Scientist: The target is a GCN5 family acetyltransferase from Streptomyces, and the binder is a 70-residue minibinder.

Target: MIETERLLLRPLHVSDVDVFVELHADPQVNRFVGSFSREQALERLTVIERQWAERGHGLCAIELKSSGEFIGRSGLQYWEQFDEVELGWTLRADQWGHGYATEAAQACLEWGFATLDDDYFTALMRPGNEASVRVAERLGFAPRREDHLQGRPVTVYAVDRPANLPAY

Starting binder: KYYRPILDSPAERKEFARLYREAMEKLMERLAAEGVEPGSEAAQEAADEMFLAIGRENGFKVVETFDWFR

Backbone model:
């Protein structure tokens, strides 16, 4: 459980399947991250739960403290292809414009450096994803390399562990 | 669909990542020479075959799973 001024972040669970499908069904949301059938979402959530169990980190549900409403997901996932941990974020379109993506992702980033041994975290950007690039830049990420994931081009952004980051 | 290796140590994780990078670089060169567009279904299928080949040729156990980008 990660708490911010306005948000609670908790591990995603297979019981989140319906809100997870709904989040990604919106064309405004799924442009760069894709969408899921219910069966695909259950499989993805099972993998997320396994990563939490095996590694102690993963993707979180984002909930508003004021209402308990699910508004998106953020967190740290491991990529074996790169031996790197990625920070990601996705919000419902009706929740954009309030700084929630940055607030959630910043909290995950701080939690990650306080809790994990990694010297840096990445954010993988598909071509044209300017909105996510802006969030990454606010969080201190900068372009590190060009790469490919599963045959798709990506720009790998990264942020290094701050020398003076307080203990979690 | 997505493939995931079973890796038990920091050394295995580094070795898998090295092998993946080498193979992906060679694959991208080949696909460019063949005129296959990056991100196309053909490029994705070729990347899947490359992943499975890494497992076969290097003795890593590989499992099928579902991932975000599929």
């Amino acid at each position: 459980m990660i708490e911010t001024e306005r948000l609670l972040l908790r591990p995603l669970h297979v019981s989140d399947v319906d809100v997870f499908v709904e989040l990604h069904a919106d064309p405004q949301v799924n442009r760069f991250v894709g969408s899921f059938s219910r069966e695909q979402a259950l499989e993805r959530l099972t993998v997320i739960e396994r990563q939490w169990a095996e590694r102690g980190h993963g993707l979180c549900a984002i909930e508003l403290k004021s209402s308990g409403e699910f508004i998106g997901r953020s967190g740290l996932q491991y990529w074996e292809q790169f031996d790197e941990v990625e920070l990601g974020w996705t919000l419902r379109a009706d929740q954009w414009g309030h700084g929630y993506a940055t607030e959630a992702a910043q909290a995950c980033l701080e939690w990650g450096f306080a809790t994990l041994d990694d010297d840096y975290f990445t954010a993988l950007m598909r071509p044209g994803n300017e909105a996510s690039v802006r969030v990454a830049e606010r969080l201190g990420f900068a372009p590190r390399r060009e790469d490919h994931l599963q045959g798709r081009p990506v720009t790998v952004y990264a942020v290094d562990r701050p020398a003076n980051l307080p203990a979690y | 669909k997505y493939y995931r290796p079973i890796l038990d140590s920091p050394a295995e994780r580094k070795e898998f990542a090295r092998l993946y990078r080498e193979a992906m670089e060679k694959l991208m060169e080949r696909l460019a020479a063949e005129g296959v567009e990056p991100g196309s279904e053909a490029a994705q299928e070729a990347a899947d075959e490359m992943f499975l080949a890494i497992g076969r040729e290097n003795g890593f156990k590989v499992v099928e799973t579902f991932d975000w980008f599929r």

How does the binder sit?

Colleague: Its first helix lies against target Y78, E80 to F82, D147 and H148, while binder R4, P5 and L7 gather around target E80. The second helix and the loop before it meet target Q150 to P153, and the tail reaches target V33, F36, R44 and R126. These structures are computed rather than measured, as is every verdict on whether an edit strengthens, weakens or maintains binding. Each mutant is made from the template, the best design so far, and compared with it.

Scientist: What does Q44M, in the second helix, do?

Colleague: It is expected to leave affinity about the same. Glutamine rests against target R152 and hydrogen bonds to it. Methionine keeps only the packing, while binder R70 gains contact with target V33, so that hydrogen bond seems dispensable. The template stays.

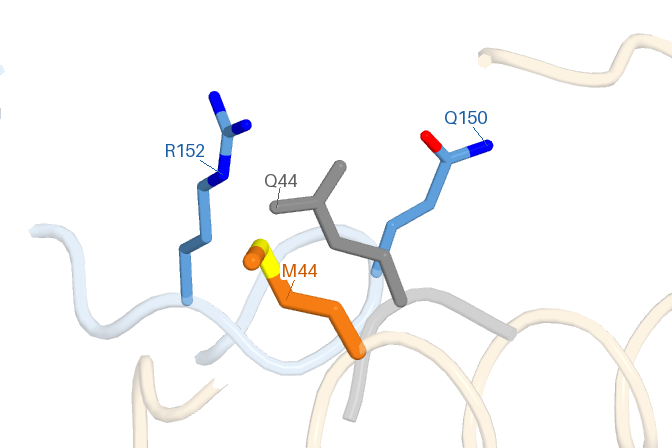
Q44M beside target Q150 and R152, with the old side chain gray, the new one orange and target residues blue. Here and below, any dashes link polar atoms that lie close in one sampled model; the text counts only contacts that most of the models share.

Scientist: And Q44E together with M24Y, in the first helix?

Colleague: That pair is expected to reduce affinity sharply. In the template, M24 lies against target H148 and Q44 bonds to target R152, but the mutant cannot be placed reliably. Tyrosine may be too bulky there, though the two effects cannot be separated.

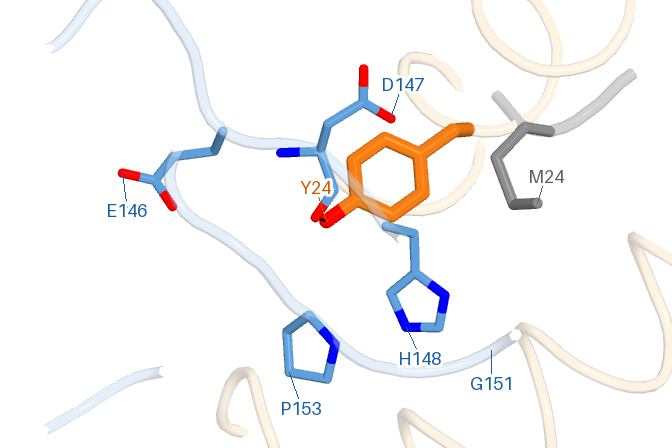
M24Y with target D147, H148 and P153.

Scientist: What about D67L, in the tail?

Colleague: Predicted affinity hardly moves, and the edit is not kept. Aspartate forms a salt bridge with target R44, whereas leucine finds no lasting partner. The bridge apparently adds little, as is common for charge pairs exposed to water.

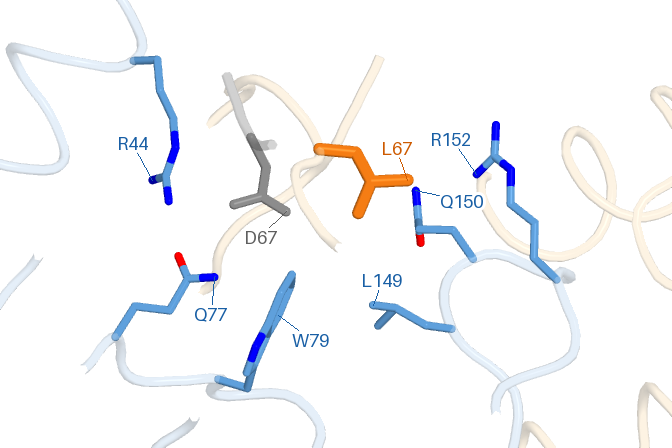
D67L with target R44, W79 and Q150.

Scientist: Suppose R21K in the first helix comes with F69L in the tail?

Colleague: Together they are expected to reduce affinity. Lysine keeps the charge but loses arginine's salt bridge to target D147, and binder residue 69 shifts from target R126 to L149. New links from binder Y20 to the target H148 backbone and binder R70 to target E86 apparently do not compensate. Neither edit can be blamed alone.

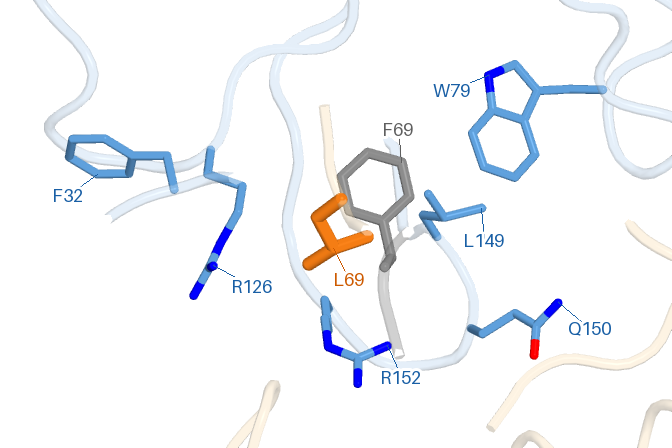
F69L with target F32, W79, R126 and L149.

Scientist: How about M28A, in the first helix, with F66T in the tail?

Colleague: This mutant is expected to reduce affinity greatly. Binder M28 covers target H148, and binder F66 leans on target F36 and Q40. With both shortened, no dependable binding arrangement emerges. Lost hydrophobic surface is a plausible cause, at either site or both.

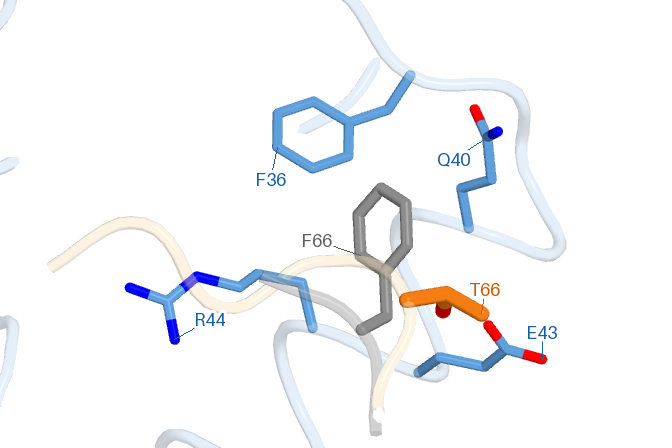
F66T, laid onto the earlier design's pose, with target F36, Q40 and R44.

Scientist: What happens with K14R, in the first helix?

Colleague: Affinity is expected to hold steady. Either side chain only grazes target D83, which may explain the indifference. Binder W68 picks up target R44, but the template is unchanged.

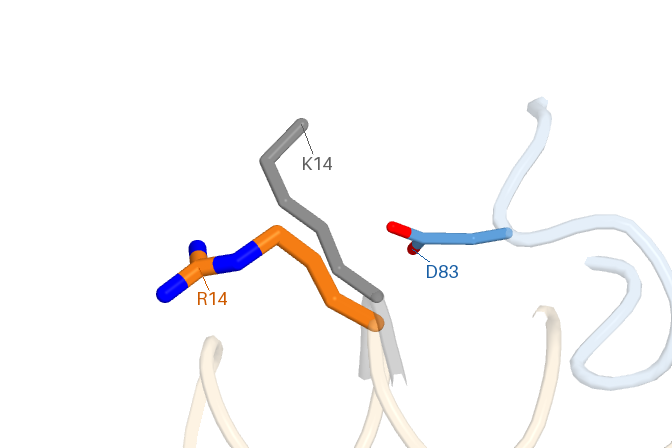
K14R beside target D83.

Scientist: And P38T, in the loop between the helices?

Colleague: It is expected to reduce affinity. The binder's proline sits against target P153, and the threonine mutant's placement is uncertain. Proline restricts the backbone, so it may hold neighbouring G39 ready for its backbone hydrogen bond with target G151.

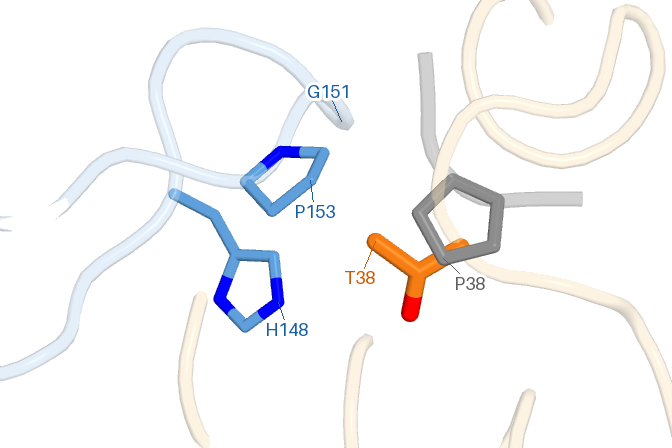
P38T with target H148, G151 and P153.

Scientist: What do F66E and D67N do together?

Colleague: They are expected to reduce affinity. The ring's contacts with target F36 and Q40 disappear, as does the bridge to target R44, and neither new residue settles on the target. Since D67L loses that bridge harmlessly, the missing ring is the likelier cause, although no mutant isolates it.

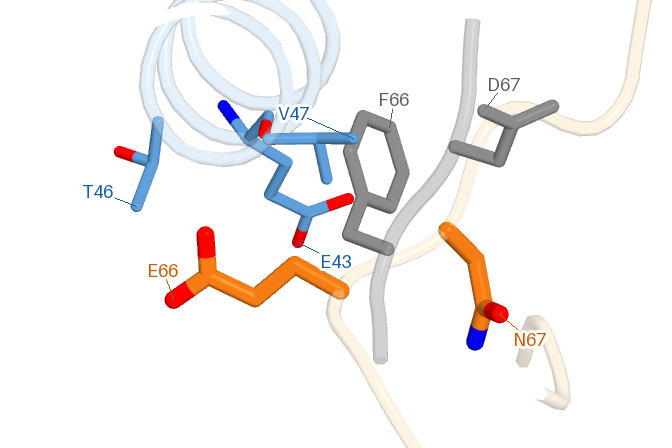
F66E and D67N with target E43, T46 and V47, the old binder laid onto the new pose.

Scientist: How does Q44S with F69V fare?

Colleague: The combination is expected to reduce affinity. Serine, shorter than glutamine, loses the hydrogen bond to target R152 and only brushes it. Valine meets target W79 instead of R126. Binder R70 gains target W89, but binder A17 leaves target F82, and binder R4 approaches the similarly charged target R44. This suggests a wider shift that cannot be assigned to one edit.

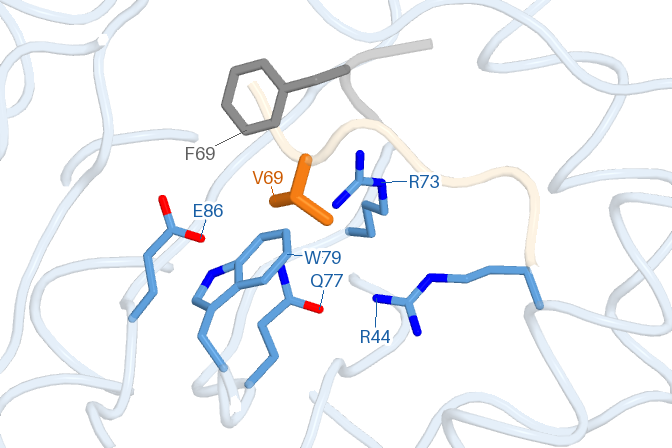
F69V with target R44, W79 and E86, the old binder laid onto the new pose.

Scientist: What about F51I, in the second helix, with D67S?

Colleague: This pair is expected to enhance affinity, and both edits enter the template. Their own contacts do not explain it: isoleucine only skims target Q81, where phenylalanine packs, and serine trades the bridge to target R44 for a faint touch on Q150. The benefit may lie elsewhere, as binder Y20 gains packing with target F82 and a hydrogen bond to the H148 backbone, while binder F69 reaches target R152. Which edit is responsible remains open.

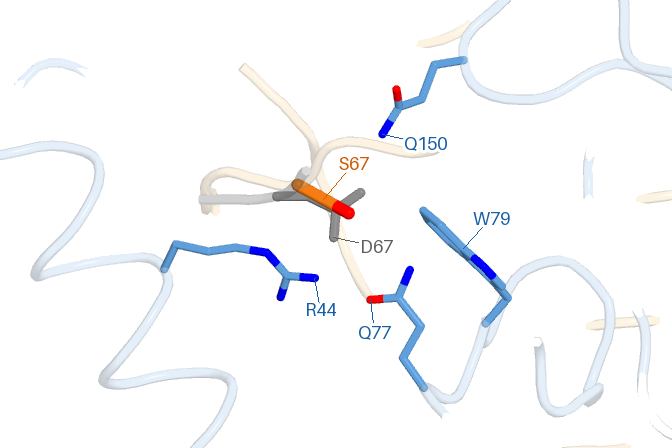
D67S with target R44, W79 and Q150.

Scientist: And R13Y, in the first helix?

Colleague: It is expected to reduce affinity severely. Arginine lies along target Y78, close to the positive target R55. Tyrosine would remove that repulsion, yet the mutant has no trustworthy pose. Perhaps a long, flexible chain fits where a rigid ring cannot.

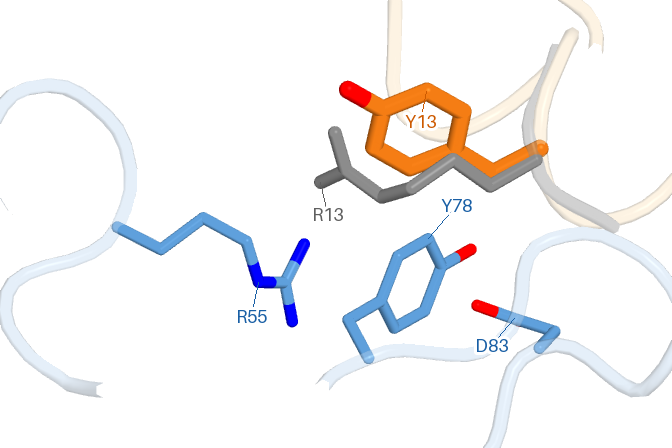
R13Y, laid onto the earlier design's pose, with target R55, Y78 and D83.

Scientist: What does M24N do?

Colleague: That edit is expected to enhance affinity, and it is carried forward. Methionine simply rests on target H148, whereas asparagine hydrogen bonds to the H148 backbone and to target D147. A compact amide seems to suit this strand's available polar groups, even though binder W68 loses contact with target F36.

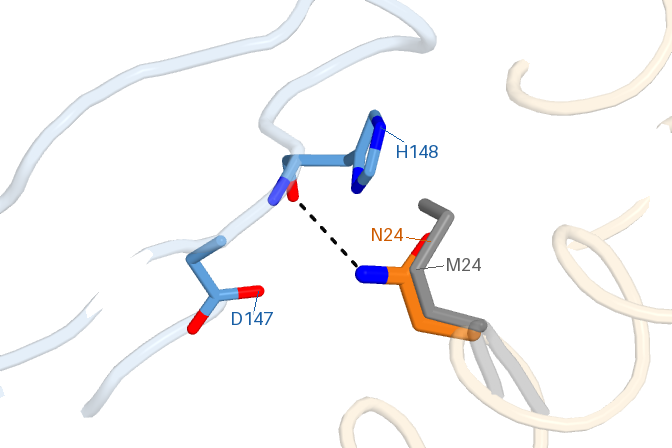
M24N beside target D147 and H148.

Scientist: How about L7F, in the loop before the first helix?

Colleague: A large reduction in affinity is expected. Both side chains lie against target E80, so the local contact does not explain it. Binder A17 does lose target F82, hinting that the larger ring displaces the first helix.

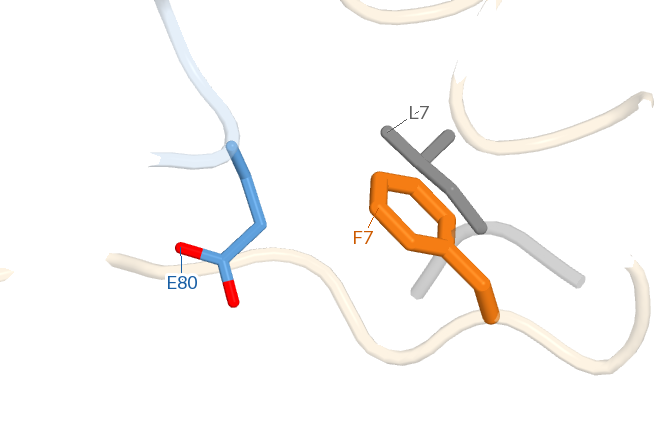
L7F beside target E80.

Scientist: And A17N, within that helix?

Colleague: It too is expected to reduce affinity steeply. Alanine tucks against target F82 and D83, and with asparagine the binder has no reliable placement. There is probably room for a methyl group and little more.

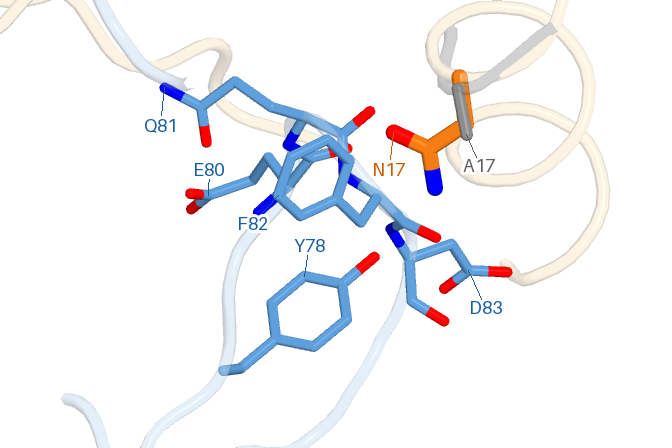
A17N, laid onto the earlier design's pose, with target Q81, F82 and D83.

Scientist: What happens with R4F, in the first strand?

Colleague: Predicted affinity falls a long way. Arginine both packs against target E80 and forms a salt bridge with it. Phenylalanine cannot pair with that charge, which may be why no convincing pose appears.

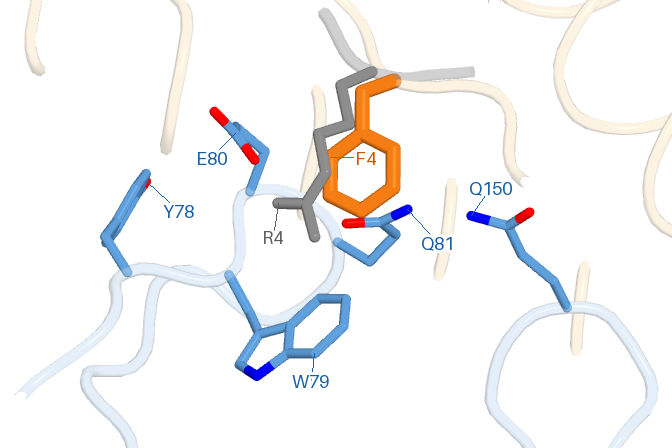
R4F with target W79, E80 and Q81.

Scientist: What about D48Q, in the second helix?

Colleague: It is expected to enhance affinity, and it joins the template. Aspartate has no stable target contact, while the longer, neutral glutamine just reaches target Q150. Binder F69 gains target G34, and binder F16 loses target Q81. Removing a charge may help, but these small changes offer no clear explanation.

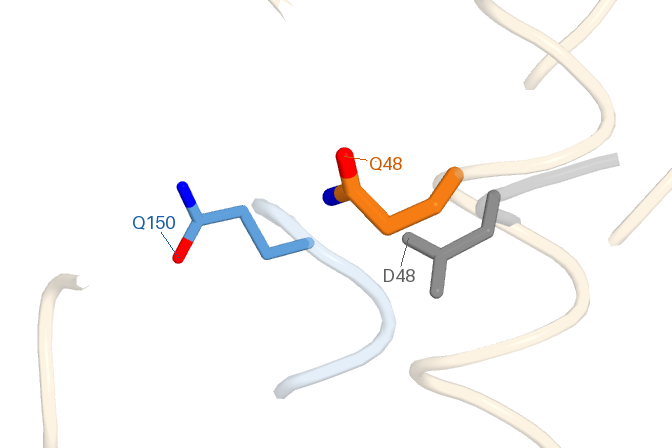
D48Q beside target Q150.

Scientist: Which design ranks highest overall?

Colleague: The one carrying M24N, D48Q, F51I and D67S. Together these are expected to enhance affinity greatly over the start, and the interface is predicted with confidence.

Its sequence is: KYYRPILDSPAERKEFARLYREANEKLMERLAAEGVEPGSEAAQEAAQEMILAIGRENGFKVVETFSWFR

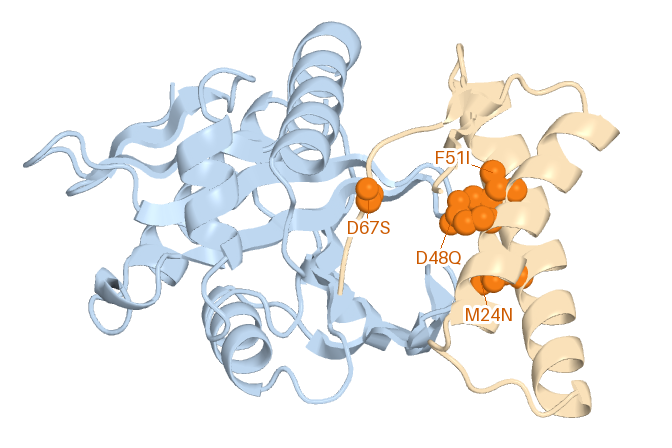
The whole final complex, with the target pale blue, the binder pale orange and side chains that differ from the start as orange spheres.

Scientist: So what does this target want from a binder?

Colleague: The predictions favor a close fit on two target stretches. Around target Y78 to D83, they favor binder R4 to pair with E80, leucine at 7, arginine at 13 and a small residue at 17. Avoid aromatic replacements at 4, 7 and 13, and asparagine at 17.

Along target D147 to P153, they favor hydrogen bonds to the backbone, supplied by binder Y20, N24 and G39, with proline at 38. Binder position 44 accepts glutamine or methionine, both long enough to lie against target R152, and glutamine is preferred to aspartate at 48.

Evidence from paired edits is less certain, but it supports I51 with S67, and argues against shrinking the binder's hydrophobic M28, F66 and F69. The tail's salt bridge to target R44 appears optional.